# Designing a minibinder against a HypC/HybG/HupF family chaperone

This site on a HypC/HybG/HupF family hydrogenase formation chaperone posed a problem of mixed chemistry. A long helix displayed aliphatic and aromatic side chains among acidic and basic ones, while nearby loops and the N-terminus added more nonpolar surface. A binder had to cover the greasy patches while accommodating the charges beside them.

Target sequence: MCLAYPGKVVKIDGNDGEVDFGGFTKKVNLMLMPEIKIGDYVLVHAGFAISKTTEEDAIETLTALKEIRDAFYEERREIHKEGV

Starting binder, 86 residues: SPLANYSPEEQRALMLLNRQLMRAVRNVRSGRMSDRETVRAIKRAFREEGMDEGFEMMVDLMDNPDALGELEELFEEAAALEAAQQ

Predicted complex (target, then binder):
Amino acid sequence: MCLAYPGKVVKIDGNDGEVDFGGFTKKVNLMLMPEIKIGDYVLVHAGFAISKTTEEDAIETLTALKEIRDAFYEERREIHKEGV
Amino acid sequence: SPLANYSPEEQRALMLLNRQLMRAVRNVRSGRMSDRETVRAIKRAFREEGMDEGFEMMVDLMDNPDALGELEELFEEAAALEAAQQ
């Protein structure tokens, strides 16, 4: 199973929504979640909103992603120091 | 399609990163592993697959300030490709 990205629903147009993932917005299919409203937080997988989540849970997931990204950068520096 | 700009070997690296990143997020959020421990585990997974250069490509990709948006698109395509191969 792939990573489910959390985001905030900012626009709804029929079965389509626009979801903000903390700096970028993408079109997401909302047909699996007809109860979703603007302002709700959703988990997105394969272009579909698959479940509703909370703001707190979404922030924790996005924070973990940013921490992991930063750790990749630190690992790059360690790679370049190998051999001494 | 962003994935089409990558070689087959690079596409395999993206699919591996996608699987490993999903696990890494769970481990970091639960407190079971630090962010550094999870990145070292991802590096080990790449090495076990013979993909050390693939890991370095992923490190470079993650250094991009817009990377999360681009990664989400790439992971969606990689997941679809992986499913078609299984």

All structures and outcomes here were computed from models of the interface, and none was measured. Each round changed the parent, meaning the best binder up to that point.

Round 1. The change p.Asp63Thr greatly improved predicted binding and was carried forward. On binder helix 3, the aspartate had touched target Tyr73 and formed a salt bridge with target Arg76. Threonine gave up that bridge but packed against target Phe72, Tyr73 and Arg76, with a backbone hydrogen bond to the tyrosine. A neutral side chain bearing a methyl group probably suited these aromatic surroundings better. Binder Asn18 also gained a hydrogen bond to the backbone of target Met1.

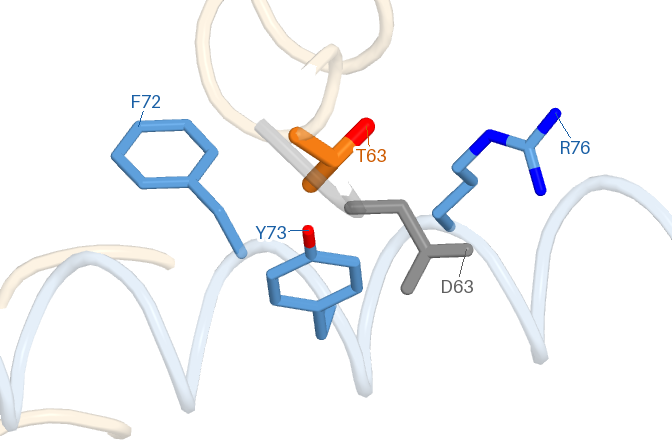
The p.Asp63Thr change, with the old side chain gray, the new one orange, and target Phe72, Tyr73 and Arg76 blue. In every panel, a dashed line is a polar contact in that particular model; the text follows the consensus of the predictions, so the two can differ.

Round 2. With p.Met62Trp, predicted affinity fell. The helix 3 methionine had rested on target Phe72, and tryptophan also packed against target Ile68 and Arg69. However, the backbone hydrogen bonds to target Arg69 and Met1 disappeared, suggesting that the larger ring disturbed the fit.

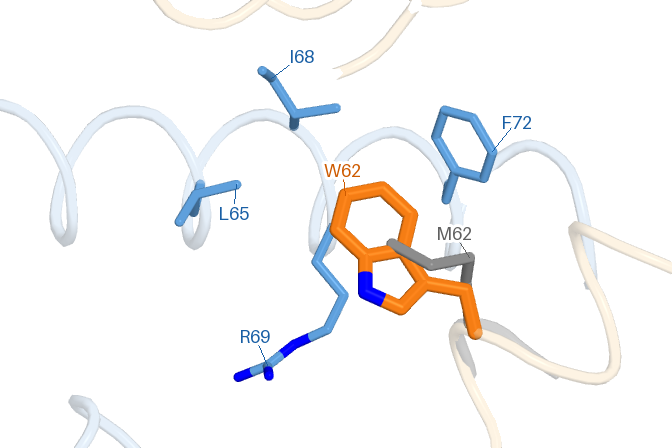
The p.Met62Trp change beside target Leu65, Ile68, Arg69 and Phe72.

Round 3. The change p.Val39Tyr was predicted to be strongly deleterious. From helix 2, both side chains met target Ala71, Phe72 and Glu75, but the variant lost the salt bridge between binder Lys43 and target Glu75. Tyrosine may have been too bulky for a space that valine already filled.

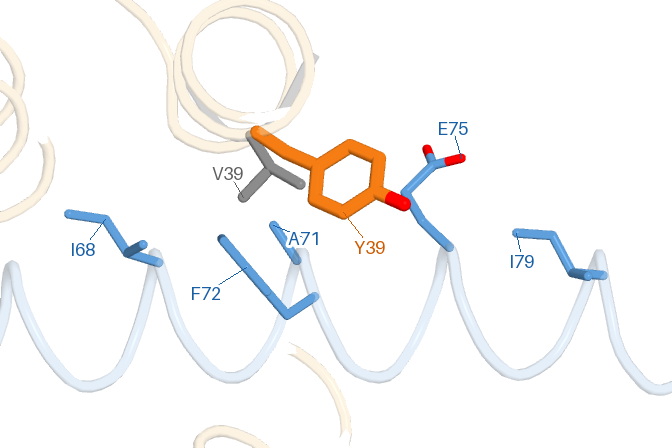
The p.Val39Tyr change near target Ala71, Phe72 and Glu75.

Round 4. Combining p.Glu56Ile + p.Leu68Tyr sharply reduced predicted binding. Binder Glu56 on helix 3 had touched target Ile79, and binder Leu68 on helix 4 had lain against target Phe24 and Arg69. The variant could not be placed reliably on the target, so there were no new contacts to interpret, and neither change could be blamed alone.

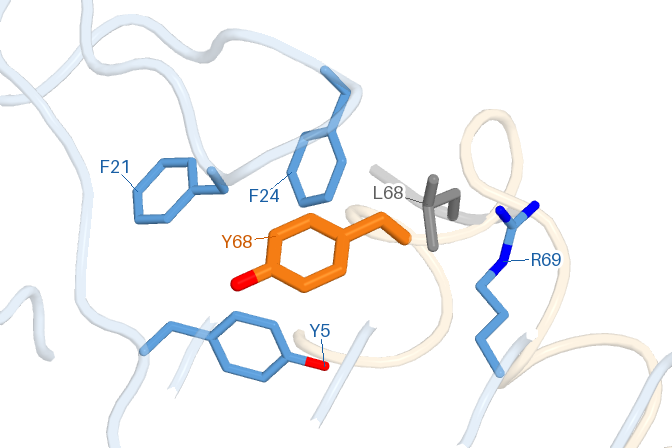
The p.Leu68Tyr change overlaid on the parent's pose, with target Tyr5, Phe21, Phe24 and Arg69.

Round 5. Predicted affinity fell steeply with p.Met22Gln + p.Val28Trp. On helix 1, the methionine had covered target Met1, Cys2 and Leu3, while the valine met target Ala64 and Ile68. No dependable binding geometry emerged. Added polarity at the first position, added bulk at the second, or both could have been responsible.

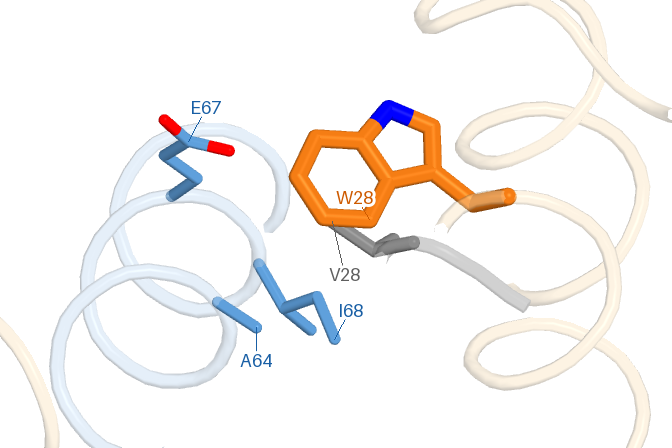
The p.Val28Trp change superimposed on the parent's pose, with target Ala64, Glu67 and Ile68.

Round 6. The pair p.Phe55Ile + p.Glu73Gln reduced predicted binding. The helix 3 phenylalanine had leaned on target Phe72 and Glu75, and the helix 4 glutamate had paired with target Lys26. Neither replacement kept a consistent contact, so losing either the ring or the charge may have mattered.

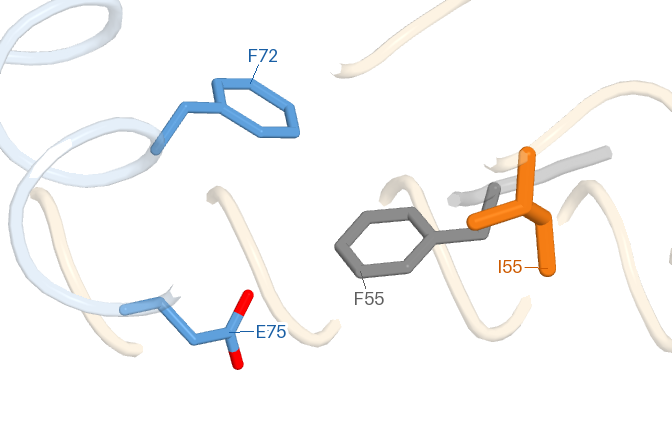
The p.Phe55Ile change beside target Phe72 and Glu75.

Round 7. On its own, p.Val28Tyr was predicted to be highly deleterious. Valine had fitted against target Ala64 and Ile68, whereas the variant's placement was uncertain. An aromatic ring was probably too large here, which would also fit round 5.

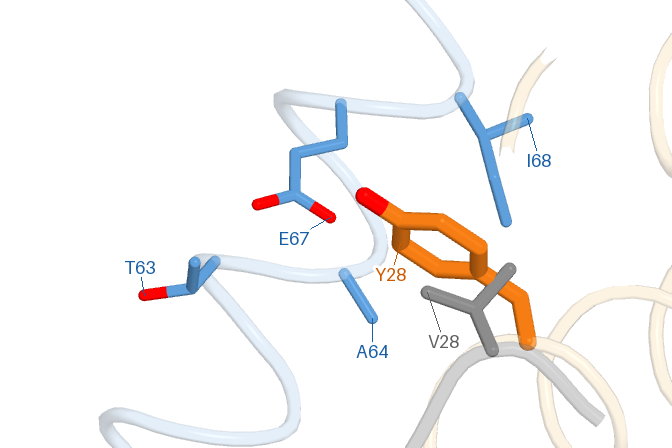
The p.Val28Tyr change overlaid on the parent's pose, with target Thr63, Ala64, Glu67 and Ile68.

Round 8. Introducing p.Val59Arg lowered predicted affinity. On helix 3, valine had contacted target Phe72, Arg76 and Ile79. Arginine gained a salt bridge to target Glu75 but lost the isoleucine contact. The new ion pair apparently did not repay the lost nonpolar packing.

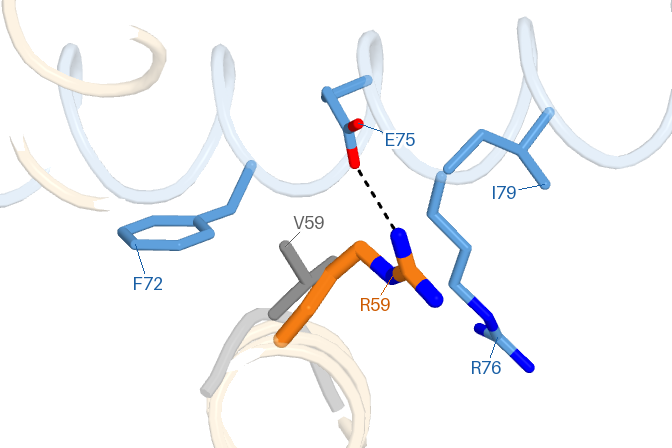
The p.Val59Arg change among target Phe72, Glu75, Arg76 and Ile79.

Round 9. Predicted binding was reduced by p.Phe75Val. The helix 4 phenylalanine had only grazed target Cys2 and Tyr5, and valine just brushed the cysteine. Such faint contacts did not clearly explain the result.

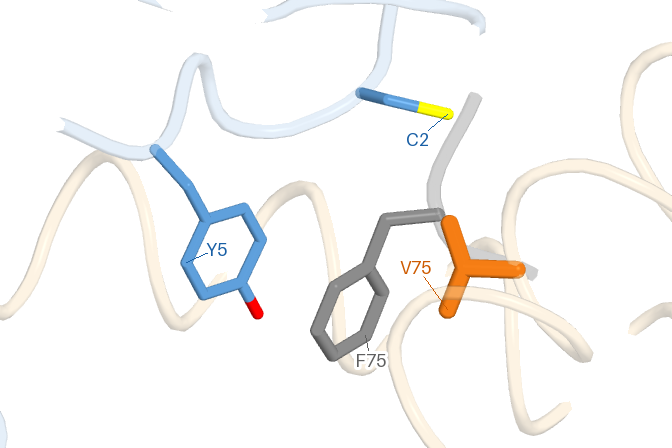
The p.Phe75Val change near target Cys2 and Tyr5.

Round 10. With p.Val25Met + p.Asp35Asn, predicted affinity fell sharply. On helix 1, methionine met target Leu65 as valine had. On helix 2, asparagine replaced a like-charge encounter with target Glu67 by a hydrogen bond to its backbone, but lost contact with target Ile68. These differences hardly explained so large a fall, and neither change was tested separately.

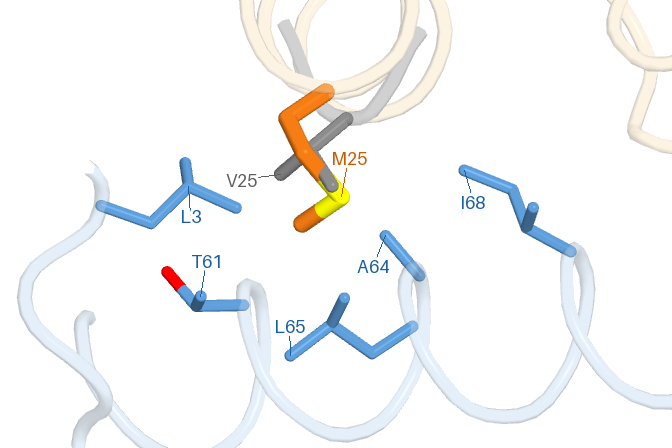
The p.Val25Met change among target Leu3, Thr61, Ala64, Leu65 and Ile68.

Round 11. The change p.Leu71Tyr was predicted to be deleterious. Leucine on helix 4 had lightly touched target Tyr5, while its replacement found no stable partner. Binder Gly69 also lost a backbone hydrogen bond to target Lys26, perhaps because the ring shifted the helix.

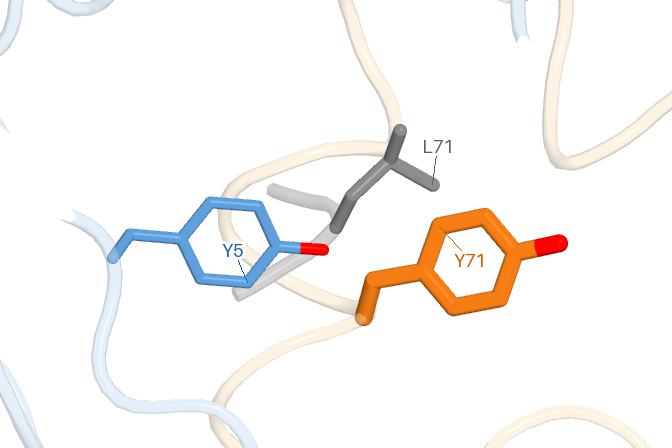
The p.Leu71Tyr change beside target Tyr5.

Round 12. Making p.Phe55Ala greatly reduced predicted binding. Alanine no longer reached target Phe72 or Glu75, and binder Glu56 and Val59 both lost contact with target Ile79. The same losses had appeared in round 6, suggesting that the phenylalanine helped seat this part of helix 3.

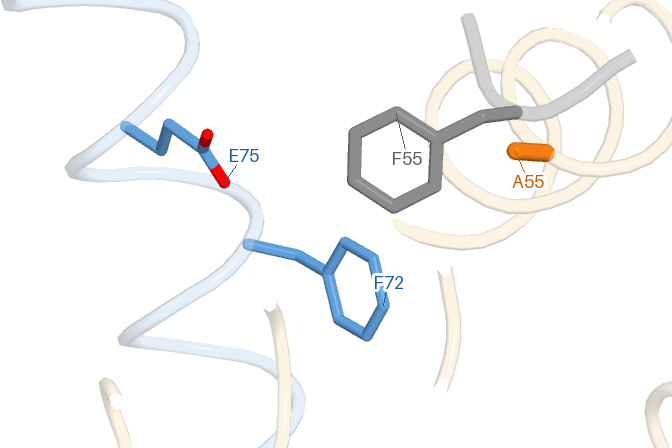
The p.Phe55Ala change with target Phe72 and Glu75.

Round 13. Predicted affinity rose with p.Asp35Gly, which joined the parent. Aspartate had touched target Glu67, Ile68 and Ala71, holding its negative charge close to the glutamate's. Glycine made a backbone hydrogen bond to target Glu67, which binder Val28 now also contacted. Relief of repulsion probably helped, possibly along with smaller size. Asparagine had also removed the charge in round 10, but the accompanying change obscured its effect.

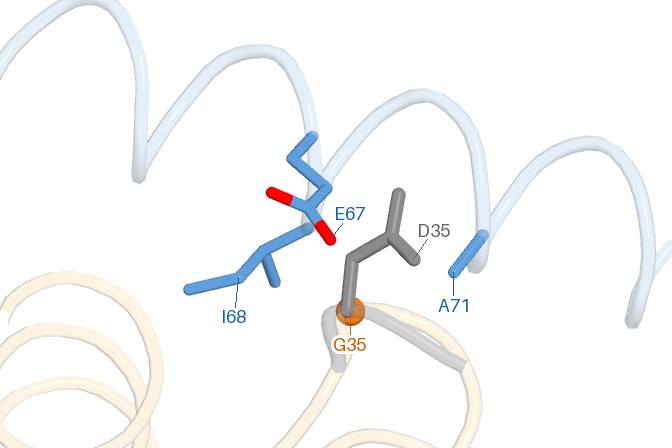
The p.Asp35Gly change near target Glu67, Ile68 and Ala71.

Round 14. The pair p.Leu68Gln + p.Glu72Met improved predicted binding, and both changes were kept. On helix 4, glutamine retained leucine's contacts with target Phe24 and Arg69. Glutamate had packed only against target Tyr5, whereas methionine spread across target Tyr5, Phe21, Phe24, Lys26 and Val44. Binder Glu73 also recovered a salt bridge to target Lys26 lost in round 13. A flexible, nonpolar side chain plausibly suited this aromatic patch, although methionine's contribution was not isolated.

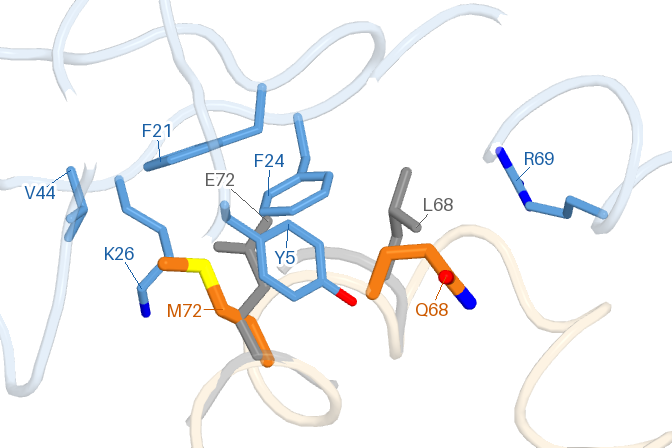
The p.Leu68Gln + p.Glu72Met changes with target Tyr5, Phe21, Phe24, Lys26, Val44 and Arg69.

Round 15. The change p.Lys43Arg was predicted to be essentially neutral, and the parent kept lysine. Both residues formed a salt bridge from helix 2 to target Glu75, so charge seemed to matter more than shape.

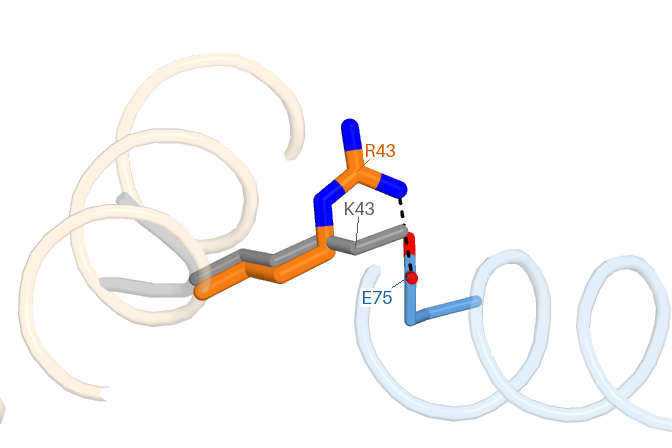
The p.Lys43Arg change beside target Glu75.

Round 16. With p.Val28Asn, predicted binding was reduced. Valine had packed against target Ala64, Glu67 and Ile68. Asparagine kept the alanine contact and hydrogen-bonded to the glutamate, but both it and binder Ala24 lost touch with target Ile68. Together with the aromatic variants, this suggested a need for a small, nonpolar residue.

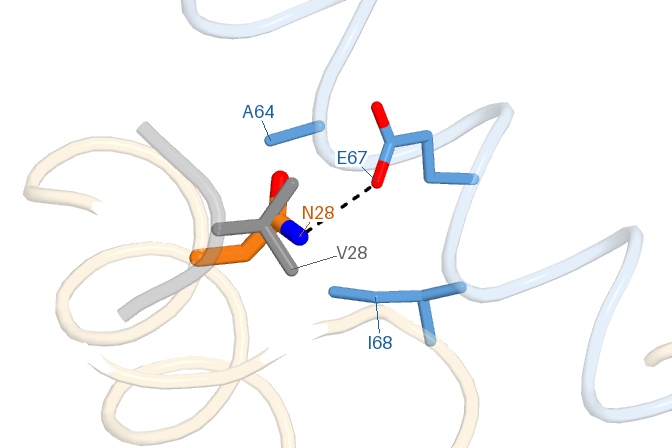
The p.Val28Asn change near target Ala64, Glu67 and Ile68.

Round 17. Predicted affinity fell with p.Arg29His. From helix 1, arginine had formed salt bridges with target Asp57 and Glu60 and a hydrogen bond to target Thr61. Histidine only touched and hydrogen-bonded to the glutamate. Being shorter and mostly uncharged, it probably could not serve both acids.

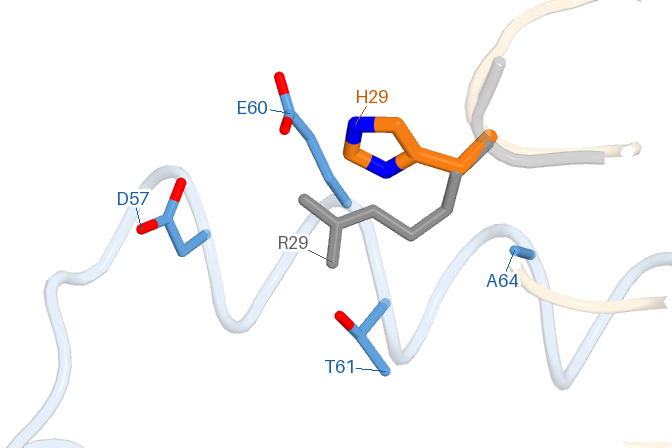
The p.Arg29His change with target Asp57, Glu60, Thr61 and Ala64.

The best design overall came from round 14 and carried p.Asp35Gly + p.Asp63Thr + p.Leu68Gln + p.Glu72Met. Its predicted binding was greatly improved over the start, and its interface was modelled with confidence.

Final sequence: SPLANYSPEEQRALMLLNRQLMRAVRNVRSGRMSGRETVRAIKRAFREEGMDEGFEMMVDLMTNPDAQGELMELFEEAAALEAAQQ

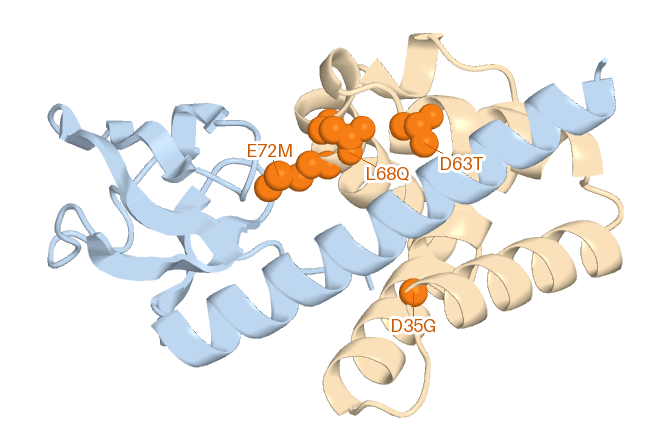
The whole final complex, with the target pale blue, the binder pale orange and side chains differing from the start as orange spheres.

Along the target's helix, the predictions favored closely fitting, uncharged side chains: binder Val28 against target Ile68, and binder Val39, Phe55, Val59, Met62 and Thr63 around target Phe72. At the target's aromatic loop patch, they favored binder Met72 together with Gln68. Near the target's acids, they favored binder Arg29 facing target Asp57 and Glu60, lysine or arginine at binder position 43 facing target Glu75, and glycine over aspartate at binder position 35 beside target Glu67. They argued against large rings at binder positions 28, 39, 62 and 71, against shrinking binder Phe55 or Phe75, and against trading the packing of binder Val28 or Val59 for a polar contact.